# Redesigning a minibinder for a streptococcal thioredoxin family protein

The target is a thioredoxin family protein from Streptococcus.

Target sequence: MKKWQATVLVCASLVCLSACKNQTTSETDKQNADKQAKVSSQMAKQGEAVPDFELMGVDGKTYRLSDYKGKKVYLKFWASWCSICLASLPDTDELAKEASDDYVILTVVSPGQKGEQSEEAFKKWYQGLDYKDLPVLLDPSGQLLASYGVRSYPTQAFIDKEGKLVKTQPGFMDKETILQMLKNID

Starting binder: QKYKFYYQFTLYDDEGDMIASLSVFKTDDGEIVLFFSRVPGYEGYPNLEERLFEKYRKFLEENQ

Co-folded model of the target and the binder:
């Protein structure tokens, strides 16, 4: 009778070095975002036209600020470790769904910067969230953070229809206040 | 319940970059809801929550 069959073993010294795959995946993702990112080193200054930028989103689309000329632009800088940023994502996603011809909602994370995960890890973590309409732009070099003087999360930036920086605001801002700010911009 | 934002307290390093924050909300019933955030990689900074709560407590004393 065979109920005491202890099983053995198998050696696992097989060998596929995960290191090669992991290294390739991480480097490829980071390189792709870096290669497609175009961000000026010039500071964005209140009352002046901001430098253009071009970044990939987590959705694989390219986002270029100059494509939104004629619309007001709301930028939210956030991080996956920022608890109040996460708590506010549903409202930010709703703003993006409700956006019209008047304004656009964009958000920015900076993989590998200020404690943020690698681009690969962030994308994987973000796939577990169900925000399909929220633009999440990737700033792996941290140049957009630096350009907008972002030193804490969340930070908001408001850009008028002519591409001029109206305001940056460190700290949380609720949906009603964001809409009122957008309304008050020409 | 709807949460109304009240204030955010932030701790910064010597370079002016955020280390941690405490965000304070009030519900319609007057309850306080707190969100604590800590930047990863600052494991050498003990008692960040206590330091932030002391800022909040002092703010309440000064604004009562």
């Amino acid at each position: 009778m065979k109920k005491w069959q202890a099983t053995v073993l198998v050696c696992a010294s097989l060998v596929c070095l995960s290191a090669c795959k992991n290294q390739t995946t991480s480097e490829t993702d980071k390189q792709n975002a870096d290669k497609q990112a175009k961000v000026s080193s010039q500071m964005a200054k209140q009352g002046e036209a901001v430098p253009d930028f071009e970044l990939m989103g987590v959705d694989g689309k390219t986002y270029r600020l100059s494509d939104y000329k004629g619309k007001k632009v709301y930028l939210k800088f956030w991080a996956s470790w920022c608890s109040i940023c996460l708590a506010s994502l549903p409202d930010t996603d709703e703003l993006a769904k409700e956006a019209s011809d008047d304004y656009v909602i964009l958000t920015v994370v900076s993989p590998g910067q200020k404690g943020e995960q690698s681009e690969e890890a962030f994308k994987k973590w973000y796939q577990g969230l169900d925000y399909k309409d929220l633009p999440v732009l990737l700033d792996p070099s941290g140049q957009l953070l630096a350009s907008y003087g972002v030193r804490s999360y969340p930070t908001q930036a408001f850009i008028d229809k002519e591409g001029k920086l109206v305001k940056t605001q460190p700290g949380f801002m609720d949906k009603e206040t964001i809409l009122q700010m957008l309304k008050n911009i020409d | 319940q709807k949460y109304k934002f009240y204030y955010q307290f932030t701790l910064y390093d010597d370079e002016g970059d955020m280390i941690a924050s405490l965000s304070v909300f009030k519900t319609d019933d007057g309850e306080i809801v707190l969100f604590f955030s800590r930047v990863p990689g600052y494991e050498g900074y003990p008692n960040l929550e206590e330091r932030l709560f002391e800022k909040y407590r002092k703010f309440l004393e000064e604004n009562q």

Every structure and binding effect described here is computed rather than measured.

## 1. D17N and R38M

Does the binder tolerate D17N and R38M without losing affinity?

Prediction: No, affinity falls below that of the parent, meaning the best design so far. The binder's loop residue D17 forms salt bridges with the target's K114 and R151, whereas neutral N17 only hydrogen-bonds to K114. M38 trades a glancing contact with target W81 for one with target V10, and the binder repositions. The lost charge pairing is a plausible cause.

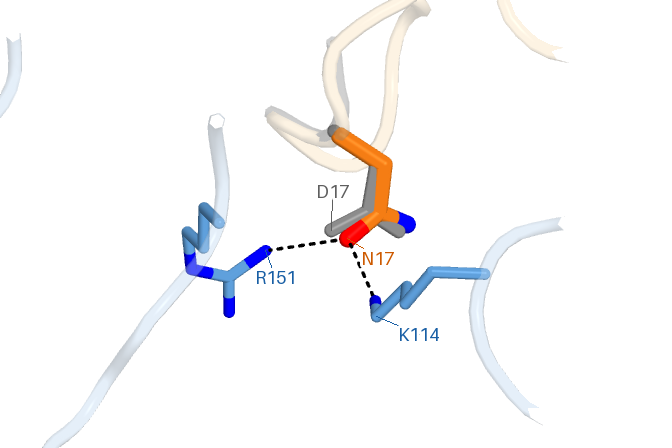
D17N near target K114 and R151, with the old binder overlaid on the new pose (old side chain gray, new orange, target blue). Only one of the repeated predictions is pictured each time, with dashes for its possible hydrogen bonds; the text counts only contacts that most of the models share.

## 2. F5Y and S21M

Does the F5Y, S21M variant bind better or worse than the parent?

Prediction: Better, and it becomes the parent. On the binder's second strand, S21 has no lasting contact, but the longer, nonpolar M21 reaches the target's W81, C82, S152 and Y153. On the first strand, Y5 gives up target F172, while neighboring Y6 settles against G171 and F172 and hydrogen-bonds to the F172 backbone. The new packing appears to outweigh the polar links that binder E15, D17 and M18 lose with target R151.

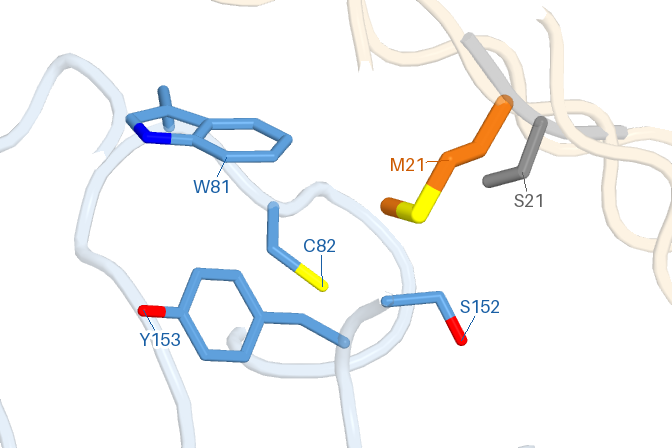
S21M with target W81, C82, S152 and Y153.

## 3. Y6L, G16A and F36Y

What do Y6L, G16A and F36Y do to the interaction?

Prediction: Nothing notable, so the parent stays. L6 loses the tyrosine's contacts with target G171 and F172, but binder Y5 returns to F172, perhaps compensating. A16, like the glycine, only grazes target R151. Y36 brushes target S83 without the backbone hydrogen bond that F36 makes.

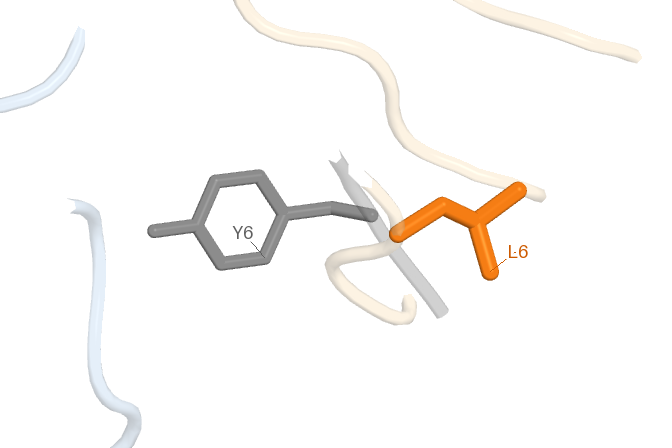
Y6L, with the old binder overlaid on the new pose and no target residue close enough to draw.

## 4. F35N, F36Q and P40L

Would F35N, F36Q and P40L be a gain or a loss for binding?

Prediction: A large loss. In the parent's third strand, F35 lies against the target's helical S83, I84 and A87, and the F36 backbone bonds to S83. Loop residue P40 rests on target W81 and G115. The variant cannot be placed reliably, so its contacts are unknown, though removing two aromatic rings and a rigid proline could disturb both packing and fold.

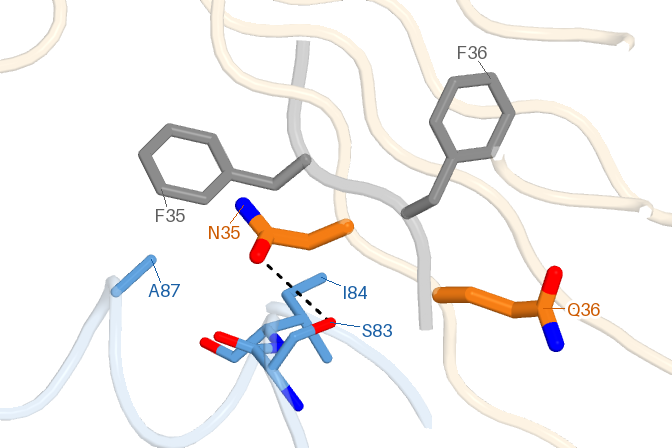
F35N and F36Q with target S83, I84 and A87.

## 5. Y6F, M21V and P40R

Is the Y6F, M21V, P40R variant the better binder?

Prediction: No, it is much worse. F6 still touches target G171 and F172 but, lacking a hydroxyl, drops the hydrogen bond. Short V21 reaches only target W81, and R40 leaves that tryptophan for G115 and Q117. A new hydrogen bond from binder T10 to target S152 seems too little to offset these losses.

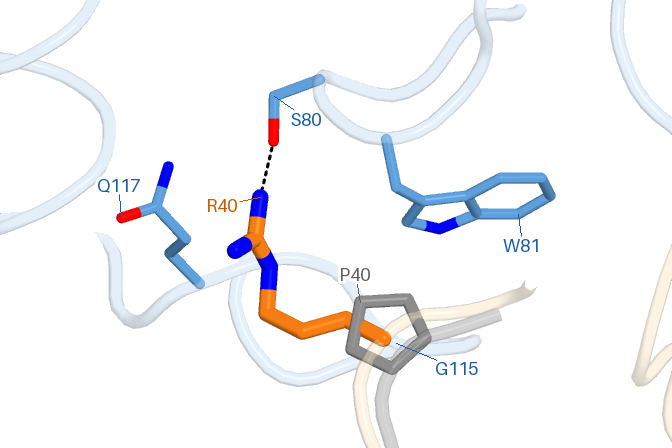
P40R with target S80, W81, G115 and Q117.

## 6. Y6I, Y12E and R38F

Does the Y6I, Y12E, R38F variant outperform the parent?

Prediction: No, it falls far short. I6 loses target G171 and F172, although binder Y5 again covers F172. On the same strand, Y12 lies against target R151 and bonds to its backbone; E12 does neither, despite its complementary charge. F38 remains marginal at target W81. Binder Q8 and M18 also lose contacts. Since Y6L is tolerated in variant 3, suspicion leans toward Y12E.

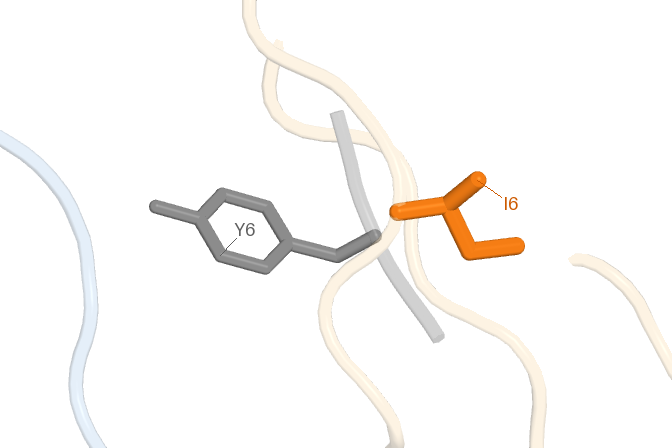
Y6I, with the old binder overlaid on the new pose and no target residue within drawing range.

## 7. K4N, S23D and E49R

Are K4N, S23D and E49R tolerated without loss of affinity?

Prediction: Yes, affinity even improves, making this the new parent. The contacts offer little explanation. Binder positions 4 and 49 stay off the target, and D23 sits against target I84 just as serine does. Binder Q8 gains a hydrogen bond to target S152, but that cannot be traced to any one substitution.

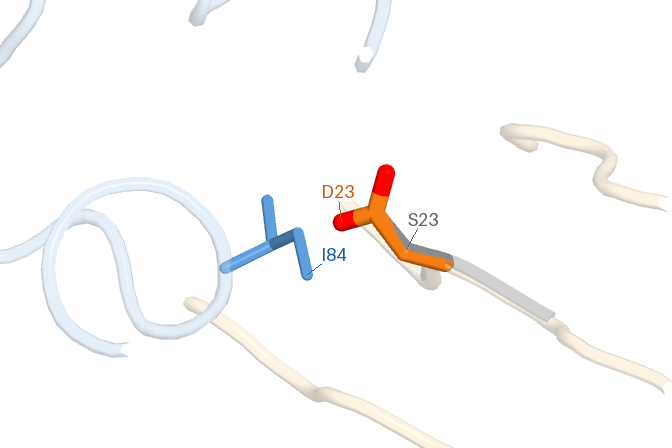
S23D beside target I84.

## 8. F35L and P40E

With F35L and P40E, is binding better or worse than the parent's?

Prediction: Much worse. The smaller L35 keeps target S83 and I84 but misses A87, and charged E40 abandons target W81 and G115. As the binder moves, its S37 and V39 gain contacts, but M21 loses target S152 and F25 loses target F172. Hydrophobicity alone may not be enough at position 35, though P40E could equally be responsible.

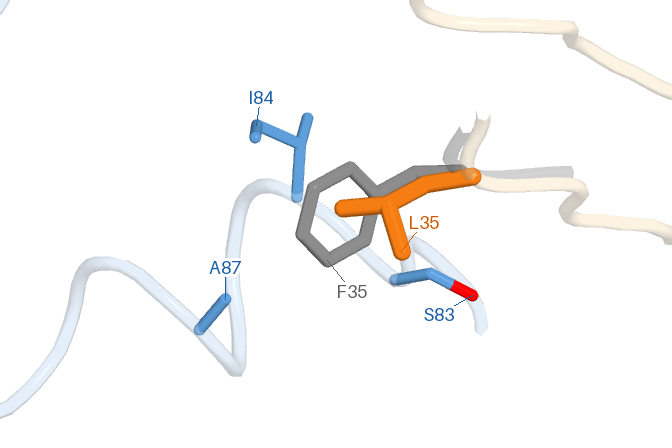
F35L with target S83, I84 and A87.

## 9. Y6R and Q8M

How do Y6R and Q8M affect the interaction?

Prediction: They loosen it greatly. The amide of binder Q8 hydrogen-bonds to target S152 and the Y153 backbone, a role methionine cannot fill; M8 touches G171 instead. R6 makes no lasting contact. Binder Y5 moves onto target F172, but the first strand has lost polar links that probably help align it.

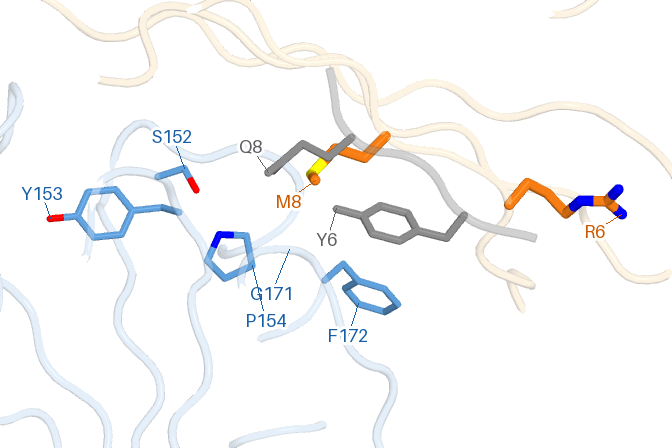
Q8M and Y6R with target S152, Y153, P154, G171 and F172.

## 10. Y3F, D17E and P40D

Are Y3F, D17E and P40D a gain or a loss?

Prediction: A large loss. F3 gives up only a faint contact with target D174, and E17 preserves the salt bridge to target K114. D40, however, loses target W81 and G115, and the binder shifts. That makes P40D the likeliest cause, since a carboxylate is a poor stand-in for proline against a tryptophan ring.

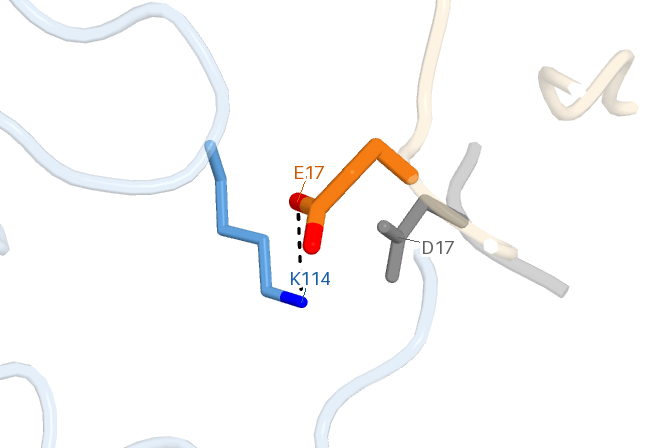
D17E with target K114.

## 11. M21A and K26T

Do M21A and K26T make a better binder?

Prediction: No, a worse one. Alanine cannot span the gap to target W81, S152 and Y153, while position 26 is uninvolved either way. The binder rearranges, recovering its original polar links to target R151 but losing contacts through its Q8, Y12 and M18. This partly reverses variant 2, suggesting that M21 supports the newer arrangement.

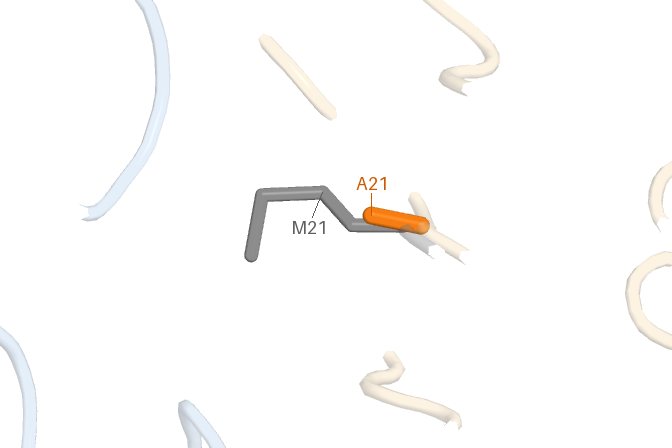
M21A, with the old binder overlaid on the new pose and no target residue near enough to show.

## 12. Y6R, F35N and V39H

Does the Y6R, F35N, V39H variant outperform the parent?

Prediction: No, it underperforms. R6 disengages, and binder Y5 takes over at target G171 and F172. N35 hydrogen-bonds to target S83 and the I84 backbone and still touches I84, but loses A87. Loop residue H39 keeps target W81 and adds a bond to the G115 backbone. The binder shifts, and its M18 leaves target K114. Extra hydrogen bonds apparently fail to repay the lost packing.

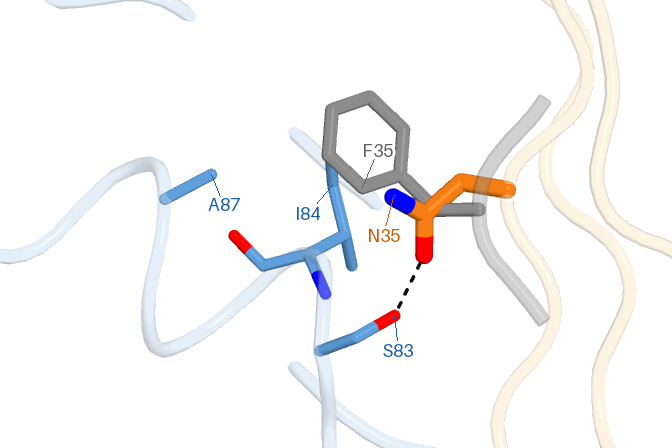
F35N with target S83, I84 and A87.

## 13. M21R, F35A and P40T

Can the binder take M21R, F35A and P40T and keep its affinity?

Prediction: No, affinity drops sharply, and no trustworthy complex emerges. In the parent, these positions cover the target's W81, S152, Y153 and G115 and its helix around I84. Making them charged, tiny and polar, respectively, probably undermines several hydrophobic contacts at once.

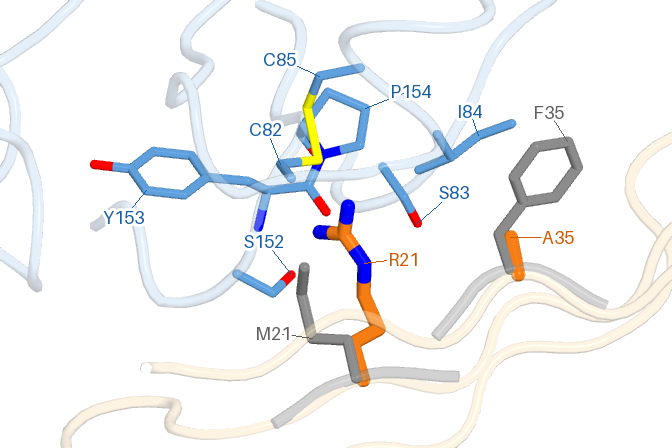
M21R and F35A overlaid on the earlier design's pose, with target C82, S83, I84, C85, S152, Y153 and P154.

## 14. M21S and D23S

Does the M21S, D23S variant bind better or worse than the parent?

Prediction: Far worse. Both positions revert to their starting serines. S23 still touches target I84, but S21 loses target W81, S152 and Y153, and the binder rearranges much as with M21A. The steeper decline might reflect serine's polarity or a contribution from D23; the contacts do not distinguish these.

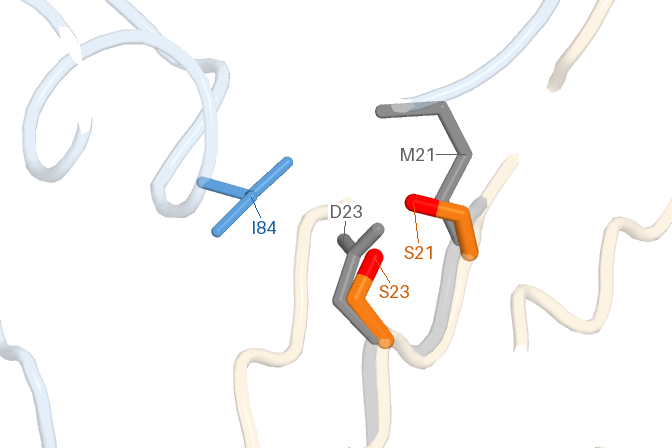
M21S and D23S near target I84, with the old binder overlaid on the new pose.

## 15. Y6N and R38K

What do Y6N and R38K do to the interaction?

Prediction: They loosen it. N6 only skims target F172, losing the tyrosine's packing and hydrogen bond, and this time binder Y5 does not step in. K38 keeps both the positive charge and the slight contact with target W81, so position 6 is the likelier explanation.

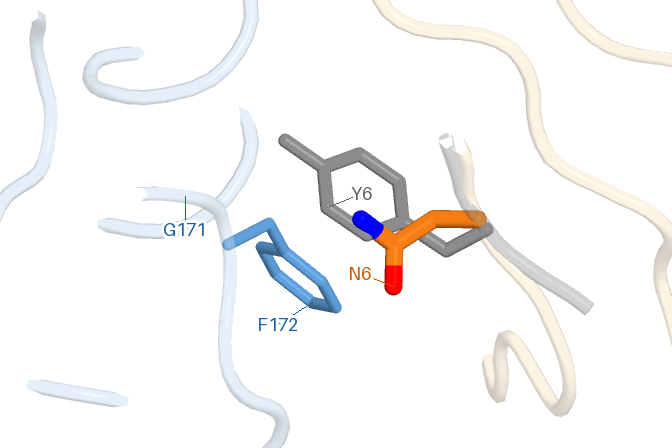
Y6N with target G171 and F172.

## 16. F35I and F36N

Would F35I and F36N be a gain or a loss?

Prediction: A large loss, with no dependable placement on the target. Branched isoleucine may not reproduce the broad contact F35 makes with target S83, I84 and A87. F36 binds S83 through its backbone, so its ring may instead help support the binder's own strand.

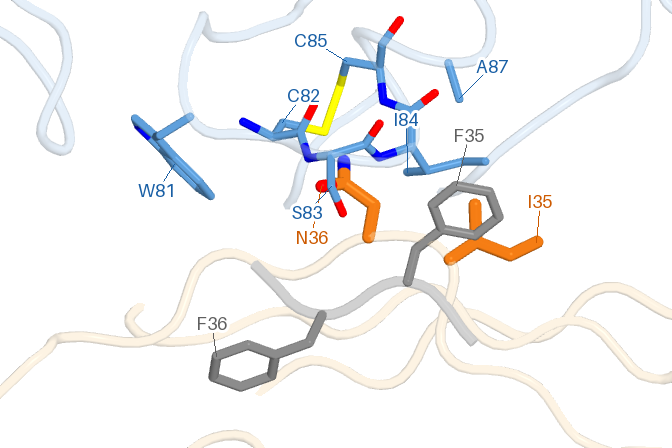
F35I and F36N overlaid on the earlier design's pose, with target W81, C82, S83, I84, C85 and A87.

## What this target wants

The best design is variant 7, which carries K4N, F5Y, S21M, S23D and E49R. It has a confidently modelled interface and is predicted to bind far better than the starting binder.

Final binder: QKYNYYYQFTLYDDEGDMIAMLDVFKTDDGEIVLFFSRVPGYEGYPNLRERLFEKYRKFLEENQ

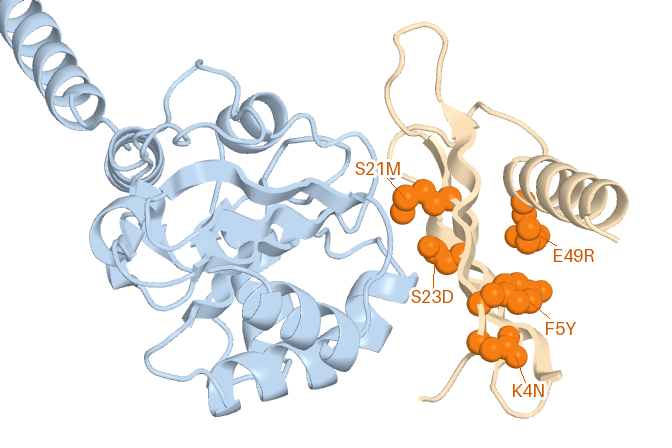
The final complex, with the target pale blue, the binder pale orange and side chains that differ from the start as orange spheres.

The predictions favor nonpolar coverage of the target's W81, S152 and Y153, with a long methionine at binder position 21 alongside M18. They also favor proline at binder position 40, against target W81 and G115, and phenylalanine at 35, against the target's I84 helix. Binder F25 bridges target I84 and F172, while F36 and S37 hydrogen-bond to target S83.

Around that core, the favored binder residues are tyrosine at 6 for target G171 and F172, glutamine at 8 for target S152 and Y153, tyrosine at 12 for target R151, and an acid at 17 for target K114. Position 6 has some latitude, possibly because Y5 can cover for it.

The predictions argue against shortening M21, replacing F35 or P40, putting a polar side chain at 36, or removing the Q8 amide. Every substitution is tested in combination with others, so these preferences are inferred from patterns and remain most tentative where a position changes only once.